Scientist: How does an antibody grip a helical surface that mixes acidic, basic and greasy side chains? Burying a charge is costly unless it finds a partner, and the nonpolar patches need a close fit. That is the problem on this ABM domain-containing protein from Bacillales.

The target sequence is MSQFSLFGKFTVEEENRDLLADILLEAAESMKEQEACEVYIVSVSESEADAVYVYETWRDEEAHQASLSLEVTQKLISRAKPIITGMERIQSLKTLGGKGV

The starting antibody Fv is VH: DVQLQESGPSLVKPSQTLSLTCSVTGDSKISGPWSWIRKFPGNRLEYMGFVLLRGAAYYNPSLKSRISITRDTSKNQYYLDLNSVTTEDTATYYCANILEDYWGQGTLVTVSA VL: DIVLTQSPATLSVTPGNSVSLSCRASQSVDDDLHWYQQKSHESPRLLIKYADELQSGIPSRFSGSGSGTDFTLSINSVETEDFGMYFCQQINSLPYTFGGGTKLEIK

Backbone model:
Amino acid sequence: MSQFSLFGKFTVEEENRDLLADILLEAAESMKEQEACEVYIVSVSESEADAVYVYETWRDEEAHQASLSLEVTQKLISRAKPIITGMERIQSLKTLGGKGV
Amino acid sequence: DVQLQESGPSLVKPSQTLSLTCSVTGDSKISGPWSWIRKFPGNRLEYMGFVLLRGAAYYNPSLKSRISITRDTSKNQYYLDLNSVTTEDTATYYCANILEDYWGQGTLVTVSA
Amino acid sequence: DIVLTQSPATLSVTPGNSVSLSCRASQSVDDDLHWYQQKSHESPRLLIKYADELQSGIPSRFSGSGSGTDFTLSINSVETEDFGMYFCQQINSLPYTFGGGTKLEIK
């Protein structure tokens, strides 16, 4: 019943933040073809020149787990690996509802 | 079927800017990176850089001050500009999407007075 | 930059025999190592991705092995269509780099 959400952070060298943001936004565009993905939002903070944030909402945790095998996810990983310096899952969330979901 | 085709001059004079176009045709979900790679005489390959669909680009540090890779998404075209060329820039230039294994046929560019 | 050293520079083989081509990296590239074939006047063709994954449409006589710094491309029972240049490429770190190539020629 409840949706599954993730909030994560990727770190890069400052010169590579725009590259990572573009890589993630291309993945976000591809998610329009994934019915199980309800939200996929890429964000940066003006106060953190070395970070890109992603907020995702999936129909359930199993759908998110299955997404890790998708070609778009595999391509995201291969493109991001050479430039990321770290990644963190800030929180996994049970999404109860709201505007936009 | 996705196809990549390089176009541009085959002869460029030293100190000029080498400008090449990669035209992409065919139905594709391919998002990039769209790369330029060159092969020198003697079979040495060099990765020059890439541009992503939204415009962010990476340049090999060996070329950083001389190279620009851009795109025009309305034309599905990707561009290489390499300024201040010398005879050492004589090579066959390829556009490619190496993650999807799409390569153009390559275009030989000779830099000569 | 990560340097990829390929050996031998030239390898002569009689069709039907098997060969191995070496690629050595100056530092670990994990399994982020690809193998390409390039014939005269053609663009490169991907044979093996991620050290050991055979690309769709490539004959099963091609195989790859290795990880870290030492990688091998093997061709079992070489056919006349296999002659040409073979390059390894790492995609572990930017800039991506290629090896100097091995020329496979028919004896």

Colleague: One stretch of the site offers Leu19 and Ile23 beside acidic Asp22 and Glu26. Another offers basic Lys75, Arg79 and Lys81 beside Pro82. Numbering runs sequentially along each chain, with H: for heavy, L: for light and no prefix for the target. Every structure and binding outcome here is computed, not measured.

Scientist: In CDR-H2, H:Ala56 rests against Leu19 and Asp22, with a backbone hydrogen bond to Asp22. Is predicted binding worse or better with H:Ala56→Trp?

Colleague: Much worse than the starting design, which is our reference. No reliable bound arrangement emerges. Alanine sits close to the helix, probably leaving no room for an indole ring.

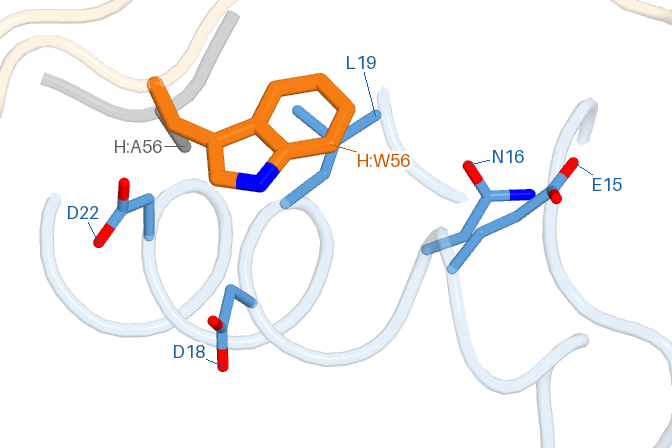
H:Ala56→Trp near Asp18, Leu19 and Asp22, with the old side chain gray, the new one orange and target residues blue. Dashes in these pictures mark polar contacts in a single prediction; only those that persist from model to model count as bonds in the text.

Scientist: In the same loop, H:Leu52 lies against Leu19, Asp22 and Ile23. Does the H:Leu52→Gly variant still hold onto the target as well in the model?

Colleague: No, far less well, and its position on the target is uncertain. Glycine likely leaves the nonpolar patch uncovered and may loosen the loop too.

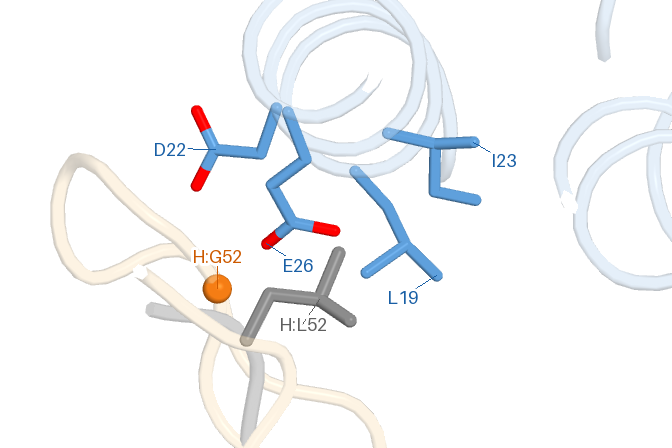
H:Leu52→Gly beside Leu19, Asp22, Ile23 and Glu26.

Scientist: H:Arg54 contacts Leu25 and forms a salt bridge with Asp22. Does H:Arg54→Asn weaken or strengthen predicted binding?

Colleague: It weakens it greatly, with no trustworthy placement of the antibody. Short, neutral asparagine presumably replaces neither the charge nor the long carbon chain that reaches Leu25.

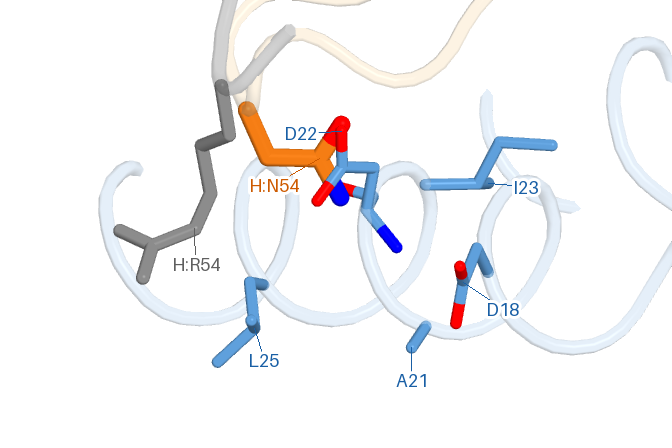
H:Arg54→Asn near Asp22 and Leu25, with the variant laid onto the earlier design's pose.

Scientist: Over in CDR-L3, L:Tyr96 leans on Pro82. Hypothetically, would L:Tyr96→Gly make this a worse binder or a better one?

Colleague: Neither, by prediction, so the reference stands. Glycine makes no lasting target contact, while H:Arg54 gains a backbone hydrogen bond to Asp22. The ring's contact may be worth little here, or its loss may be offset.

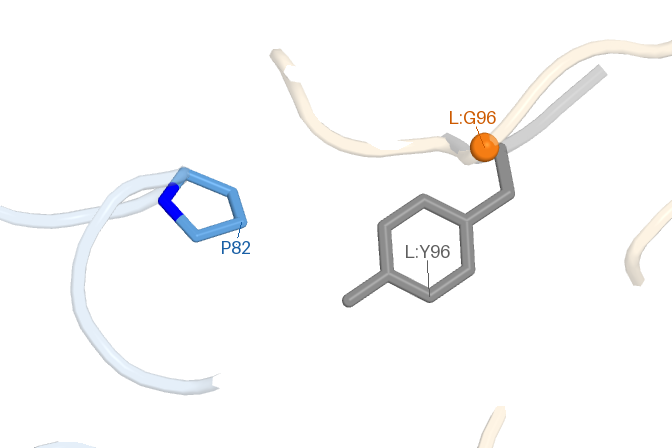
L:Tyr96→Gly beside Pro82.

Scientist: L:Tyr50, in CDR-L2, just grazes Ser78. Could L:Tyr50→Ser cost the binder some grip?

Colleague: No, the predicted grip stays about as before. Serine has no consistent contact, but there was apparently little to lose. The reference keeps tyrosine.

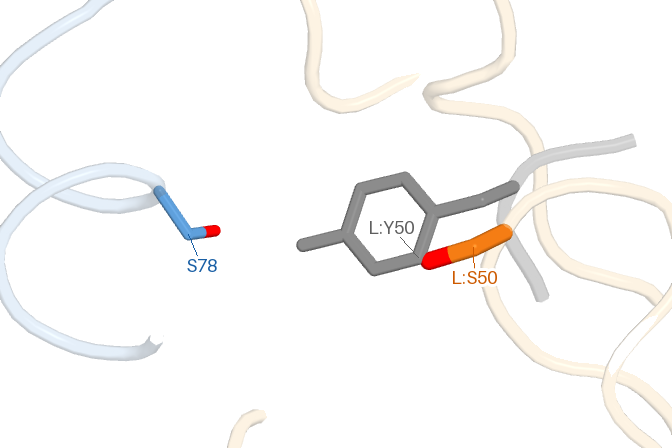
L:Tyr50→Ser beside Ser78.

Scientist: H:Leu99, in CDR-H3, sits against Arg79. Say whether H:Leu99→Phe hurts or helps binding.

Colleague: It helps greatly in the prediction, and this becomes the reference. Phenylalanine covers Ser78 as well as Arg79. H:Gly32 gains a backbone hydrogen bond to Glu26, and L:Tyr50 hydrogen-bonds to Ser78. An unfavorable approach between H:Glu100 and Glu71 disappears, though L:Tyr96 eases off Pro82. A flat aromatic face suits arginine, and probably helps seat the surrounding loops.

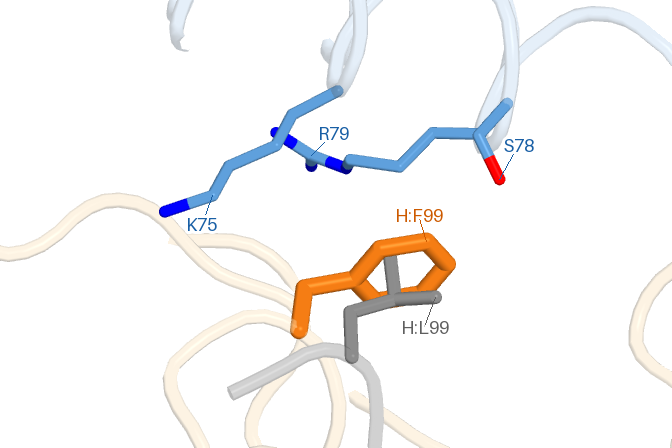
H:Leu99→Phe among Lys75, Ser78 and Arg79.

Scientist: H:Gly32, in CDR-H1, now makes backbone hydrogen bonds to Glu26 and Arg79. Is binding worse or better with H:Gly32→Asn?

Colleague: Worse, as modelled. Asparagine touches Glu26, but those hydrogen bonds are gone. A side chain may keep the backbone from approaching closely enough.

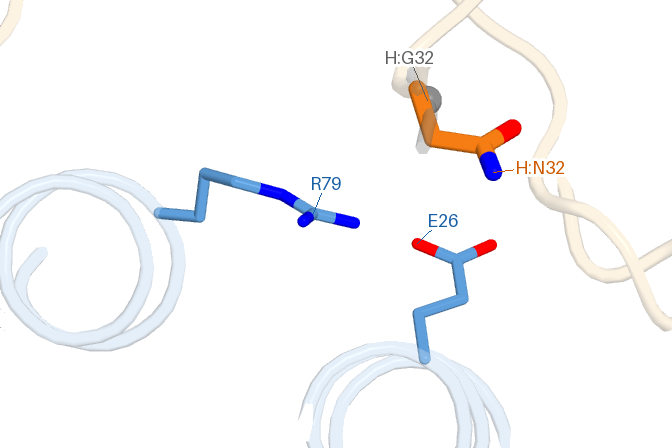
H:Gly32→Asn near Glu26 and Arg79.

Scientist: L:Tyr96 now only brushes Arg79 and Pro82. Does the L:Tyr96→Met variant hold on as well as the reference?

Colleague: No, it is predicted to hold less well. Methionine finds no stable contact. CDR-H2 gains contacts with Asp22 and Leu19, but H:Ser31, H:Gly32 and H:Leu52 lose theirs with Glu26. Since glycine was tolerated in the starting design, the effect may be indirect and depend on the surrounding residues.

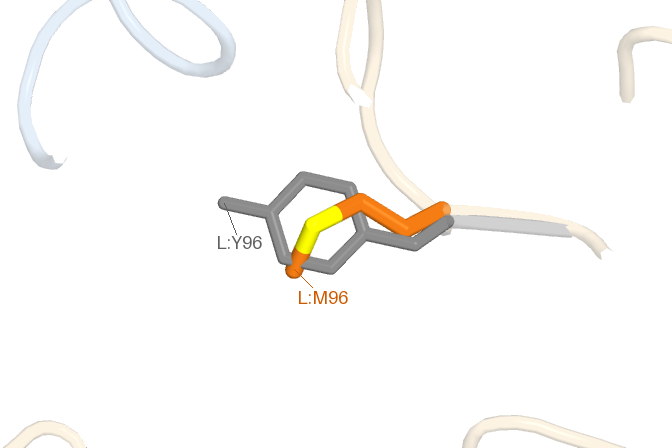
L:Tyr96→Met, with the old binder laid onto the new pose and no target residue close enough to draw.

Scientist: H:Ala56 has its contacts with Leu19 and Asp22, including the backbone hydrogen bond. Does H:Ala56→Val weaken or strengthen binding?

Colleague: It weakens predicted binding. Valine reaches Asp18 as well as Leu19 and Asp22, but loses the hydrogen bond. Together with tryptophan, this suggests that extra bulk pushes the loop off the helix.

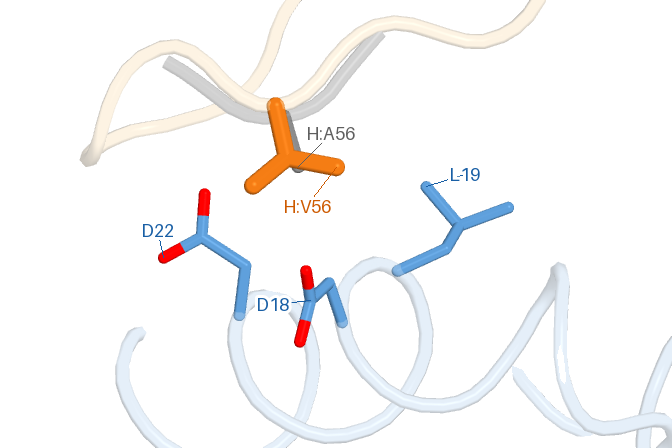
H:Ala56→Val against Asp18, Leu19 and Asp22.

Scientist: L:Asp30, in CDR-L1, forms a salt bridge with Lys81. Would L:Asp30→Tyr make the modelled binder worse or better?

Colleague: Far worse. Tyrosine makes no lasting contact, and H:Gly32 loses its backbone hydrogen bond to Arg79. The charge pair likely anchors this side of the interface in a way that a neutral ring cannot.

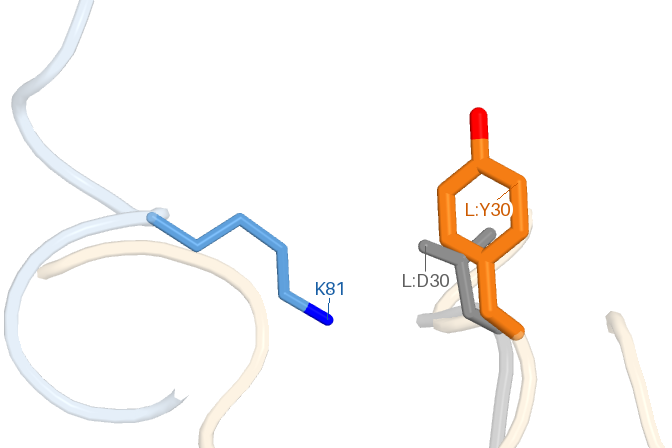
L:Asp30→Tyr beside Lys81.

Scientist: H:Lys29, in CDR-H1, began in a salt bridge with the target's Glu33, but hardly reaches it in the reference. Could H:Lys29→Ile cost some grip?

Colleague: No, the predicted grip tightens, and this variant becomes the reference. Isoleucine itself has no persistent target contact. H:Ala56 picks up Asp18 and H:Tyr58 picks up Leu19, while H:Ser31 leaves Glu26 and H:Leu52 leaves Ile23 and Glu26. Those trades don't clearly explain the gain, though a change in loop shape is possible.

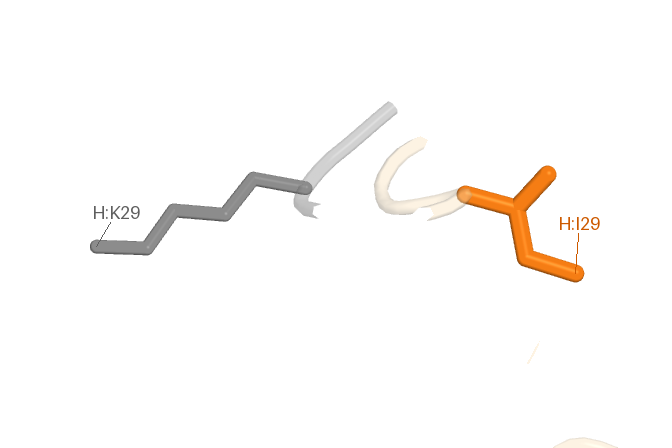
H:Lys29→Ile, with the old binder laid onto the new pose and no target residue near enough to show.

Scientist: H:Gly32 still bonds through its backbone to Glu26 and Arg79. Say whether H:Gly32→Arg hurts or helps.

Colleague: It hurts predicted binding badly, and no dependable complex emerges. Arginine could in principle pair with Glu26, but it probably crowds a tight spot and may also repel Arg79.

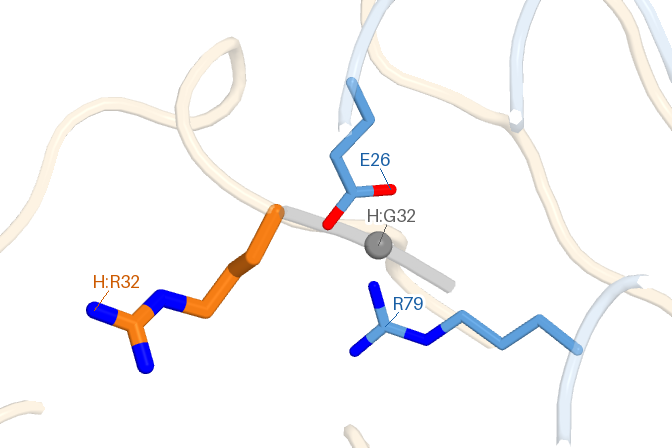
H:Gly32→Arg near Glu26 and Arg79.

Scientist: Next door, H:Pro33 rests on Arg79. Is binding worse or better with H:Pro33→Gln?

Colleague: Better, by prediction, and the swap joins the reference. Glutamine keeps the contact and adds a hydrogen bond to Arg79. H:Ser31 regains Glu26, H:Leu52 regains Ile23 and H:Leu53 meets Asp22, although H:Gly32 loses its bond to Arg79 and H:Phe99 leaves Ser78. The neutral amide seems to satisfy the arginine while letting CDR-H2 settle against its own helix.

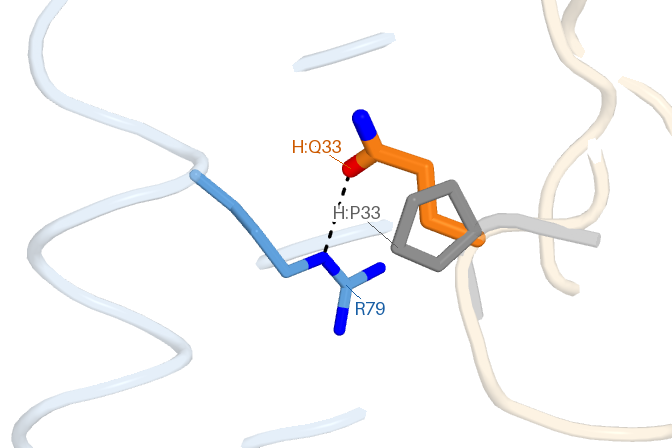
H:Pro33→Gln beside Arg79.

Scientist: That leaves H:Gly32 with its backbone hydrogen bond to Glu26. Does the H:Gly32→Thr variant hold on as well?

Colleague: No, less well in the model. Threonine only skims Glu26 and Arg79, without the hydrogen bond. H:Ser31 loses Glu26, and H:Leu53 loses Asp22 and Leu25. Even a small branched side chain appears to disturb the fit.

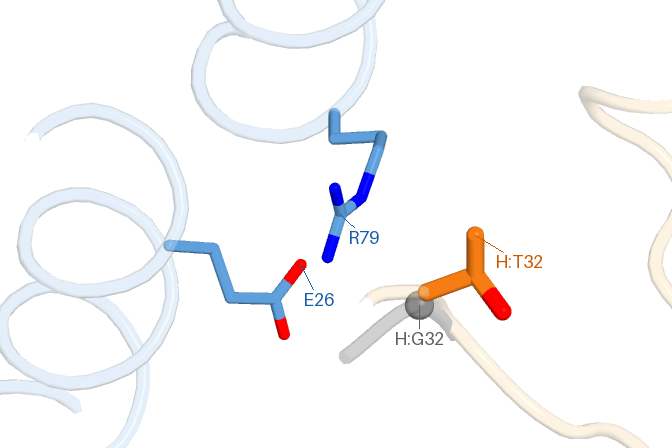
H:Gly32→Thr near Glu26 and Arg79.

Scientist: L:Tyr96 remains in glancing contact with Arg79 and Pro82. Does L:Tyr96→Phe weaken or strengthen binding?

Colleague: The prediction is that it weakens it. Phenylalanine settles on Pro82, H:Phe99 regains Ser78 and L:Asp32 lies closer against Lys81. But H:Arg54 loses its salt bridge with Asp22, H:Leu53 leaves Asp22 and L:Leu94 leaves Pro82. As with methionine, distant contacts suffer, so in these later references tyrosine may help set how the chains sit on the target.

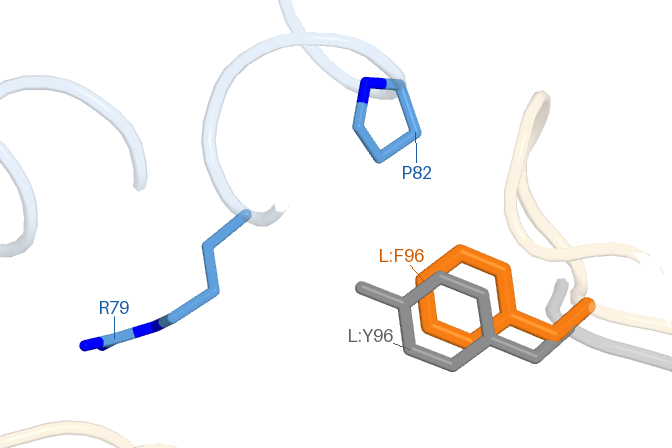
L:Tyr96→Phe near Arg79 and Pro82.

Scientist: H:Gln33 lies against Arg79 and hydrogen-bonds to it. Hypothetically, would H:Gln33→Glu make the binder worse or better?

Colleague: Worse, as computed. Glutamate does form a salt bridge with Arg79, but H:Leu52 loses Ile23, and H:Leu53 loses Asp22 and Leu25. The charge pair apparently doesn't repay that lost packing, or perhaps the cost of stripping water from a carboxylate.

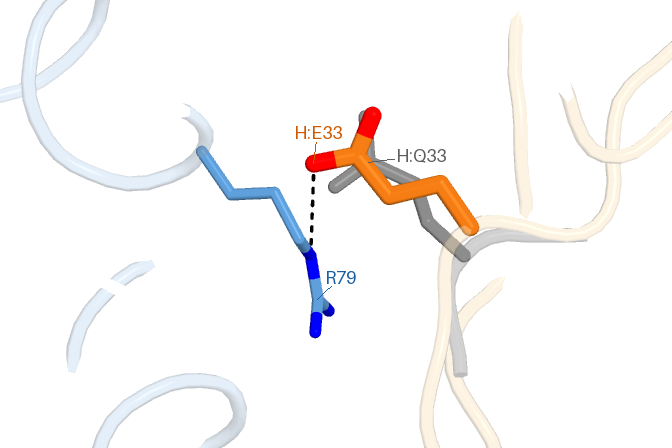
H:Gln33→Glu beside Arg79.

Scientist: With H:Ile29 and H:Gln33 now in place, H:Gly32 bonds only to Glu26. Could H:Gly32→Asn cost some grip in this setting?

Colleague: Yes, the predicted grip loosens. Asparagine makes only faint contact with Glu26 and Arg79, and the hydrogen bond goes. H:Leu52 loses Ile23, and H:Leu53 loses Asp22 and Leu25. Every replacement tried here fares worse, which suggests the loop needs glycine's small size or backbone freedom.

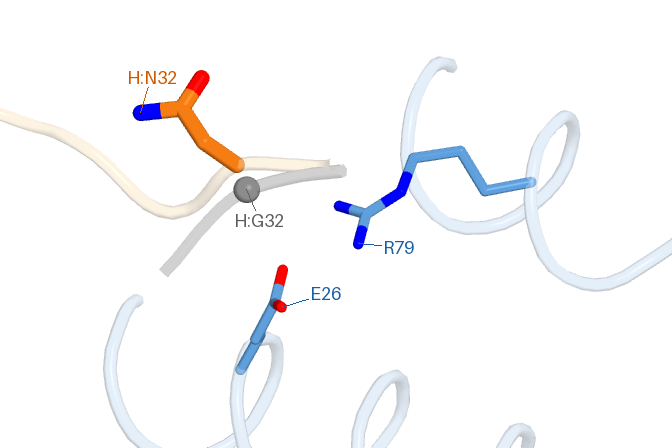
H:Gly32→Asn near Glu26 and Arg79, in the design carrying H:Gln33.

Scientist: Which design comes out best overall?

Colleague: The one with H:Leu99→Phe + H:Lys29→Ile + H:Pro33→Gln. It is predicted to bind far better than the start, with a confidently modelled interface.

Its sequence is VH: DVQLQESGPSLVKPSQTLSLTCSVTGDSIISGQWSWIRKFPGNRLEYMGFVLLRGAAYYNPSLKSRISITRDTSKNQYYLDLNSVTTEDTATYYCANIFEDYWGQGTLVTVSA VL: DIVLTQSPATLSVTPGNSVSLSCRASQSVDDDLHWYQQKSHESPRLLIKYADELQSGIPSRFSGSGSGTDFTLSINSVETEDFGMYFCQQINSLPYTFGGGTKLEIK

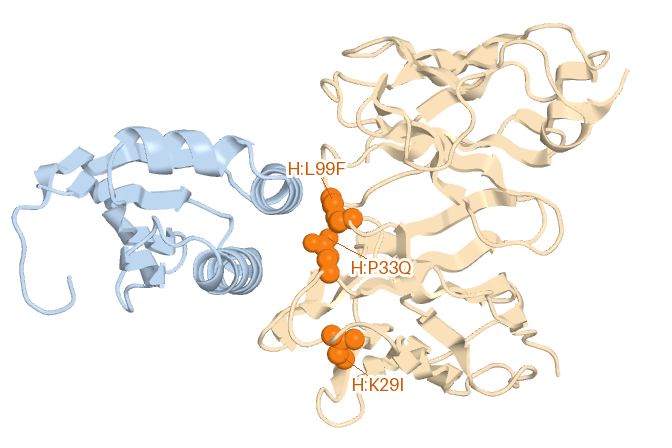
The whole final complex, with the target pale blue, the binder pale orange and the side chains that differ from the start as orange spheres.

Scientist: So what does this target want from a binder?

Colleague: The predictions favor a snug CDR-H2: nonpolar H:Leu52 over Leu19 and Ile23, long, positive H:Arg54 at Asp22 and Leu25, and small H:Ala56 so the backbone can reach Asp22. They favor H:Gly32 for bonding to Glu26, and around Arg79 an aromatic H:Phe99 with a neutral, hydrogen-bonding H:Gln33. Lys81 wants acidic L:Asp30. L:Asp32 also pairs with Lys81, and H:Glu100 with Lys75, though neither is tested by a swap. Away from the main contacts, H:Ile29 is preferred to lysine and L:Tyr96 is best retained.

The predictions disfavor bulk at H:32 or H:56, stripping the side chain from H:52, and neutralizing H:54 or L:30. They also warn against gaining a local contact, even a salt bridge, at the expense of the fit along the helix from Leu19 to Glu26.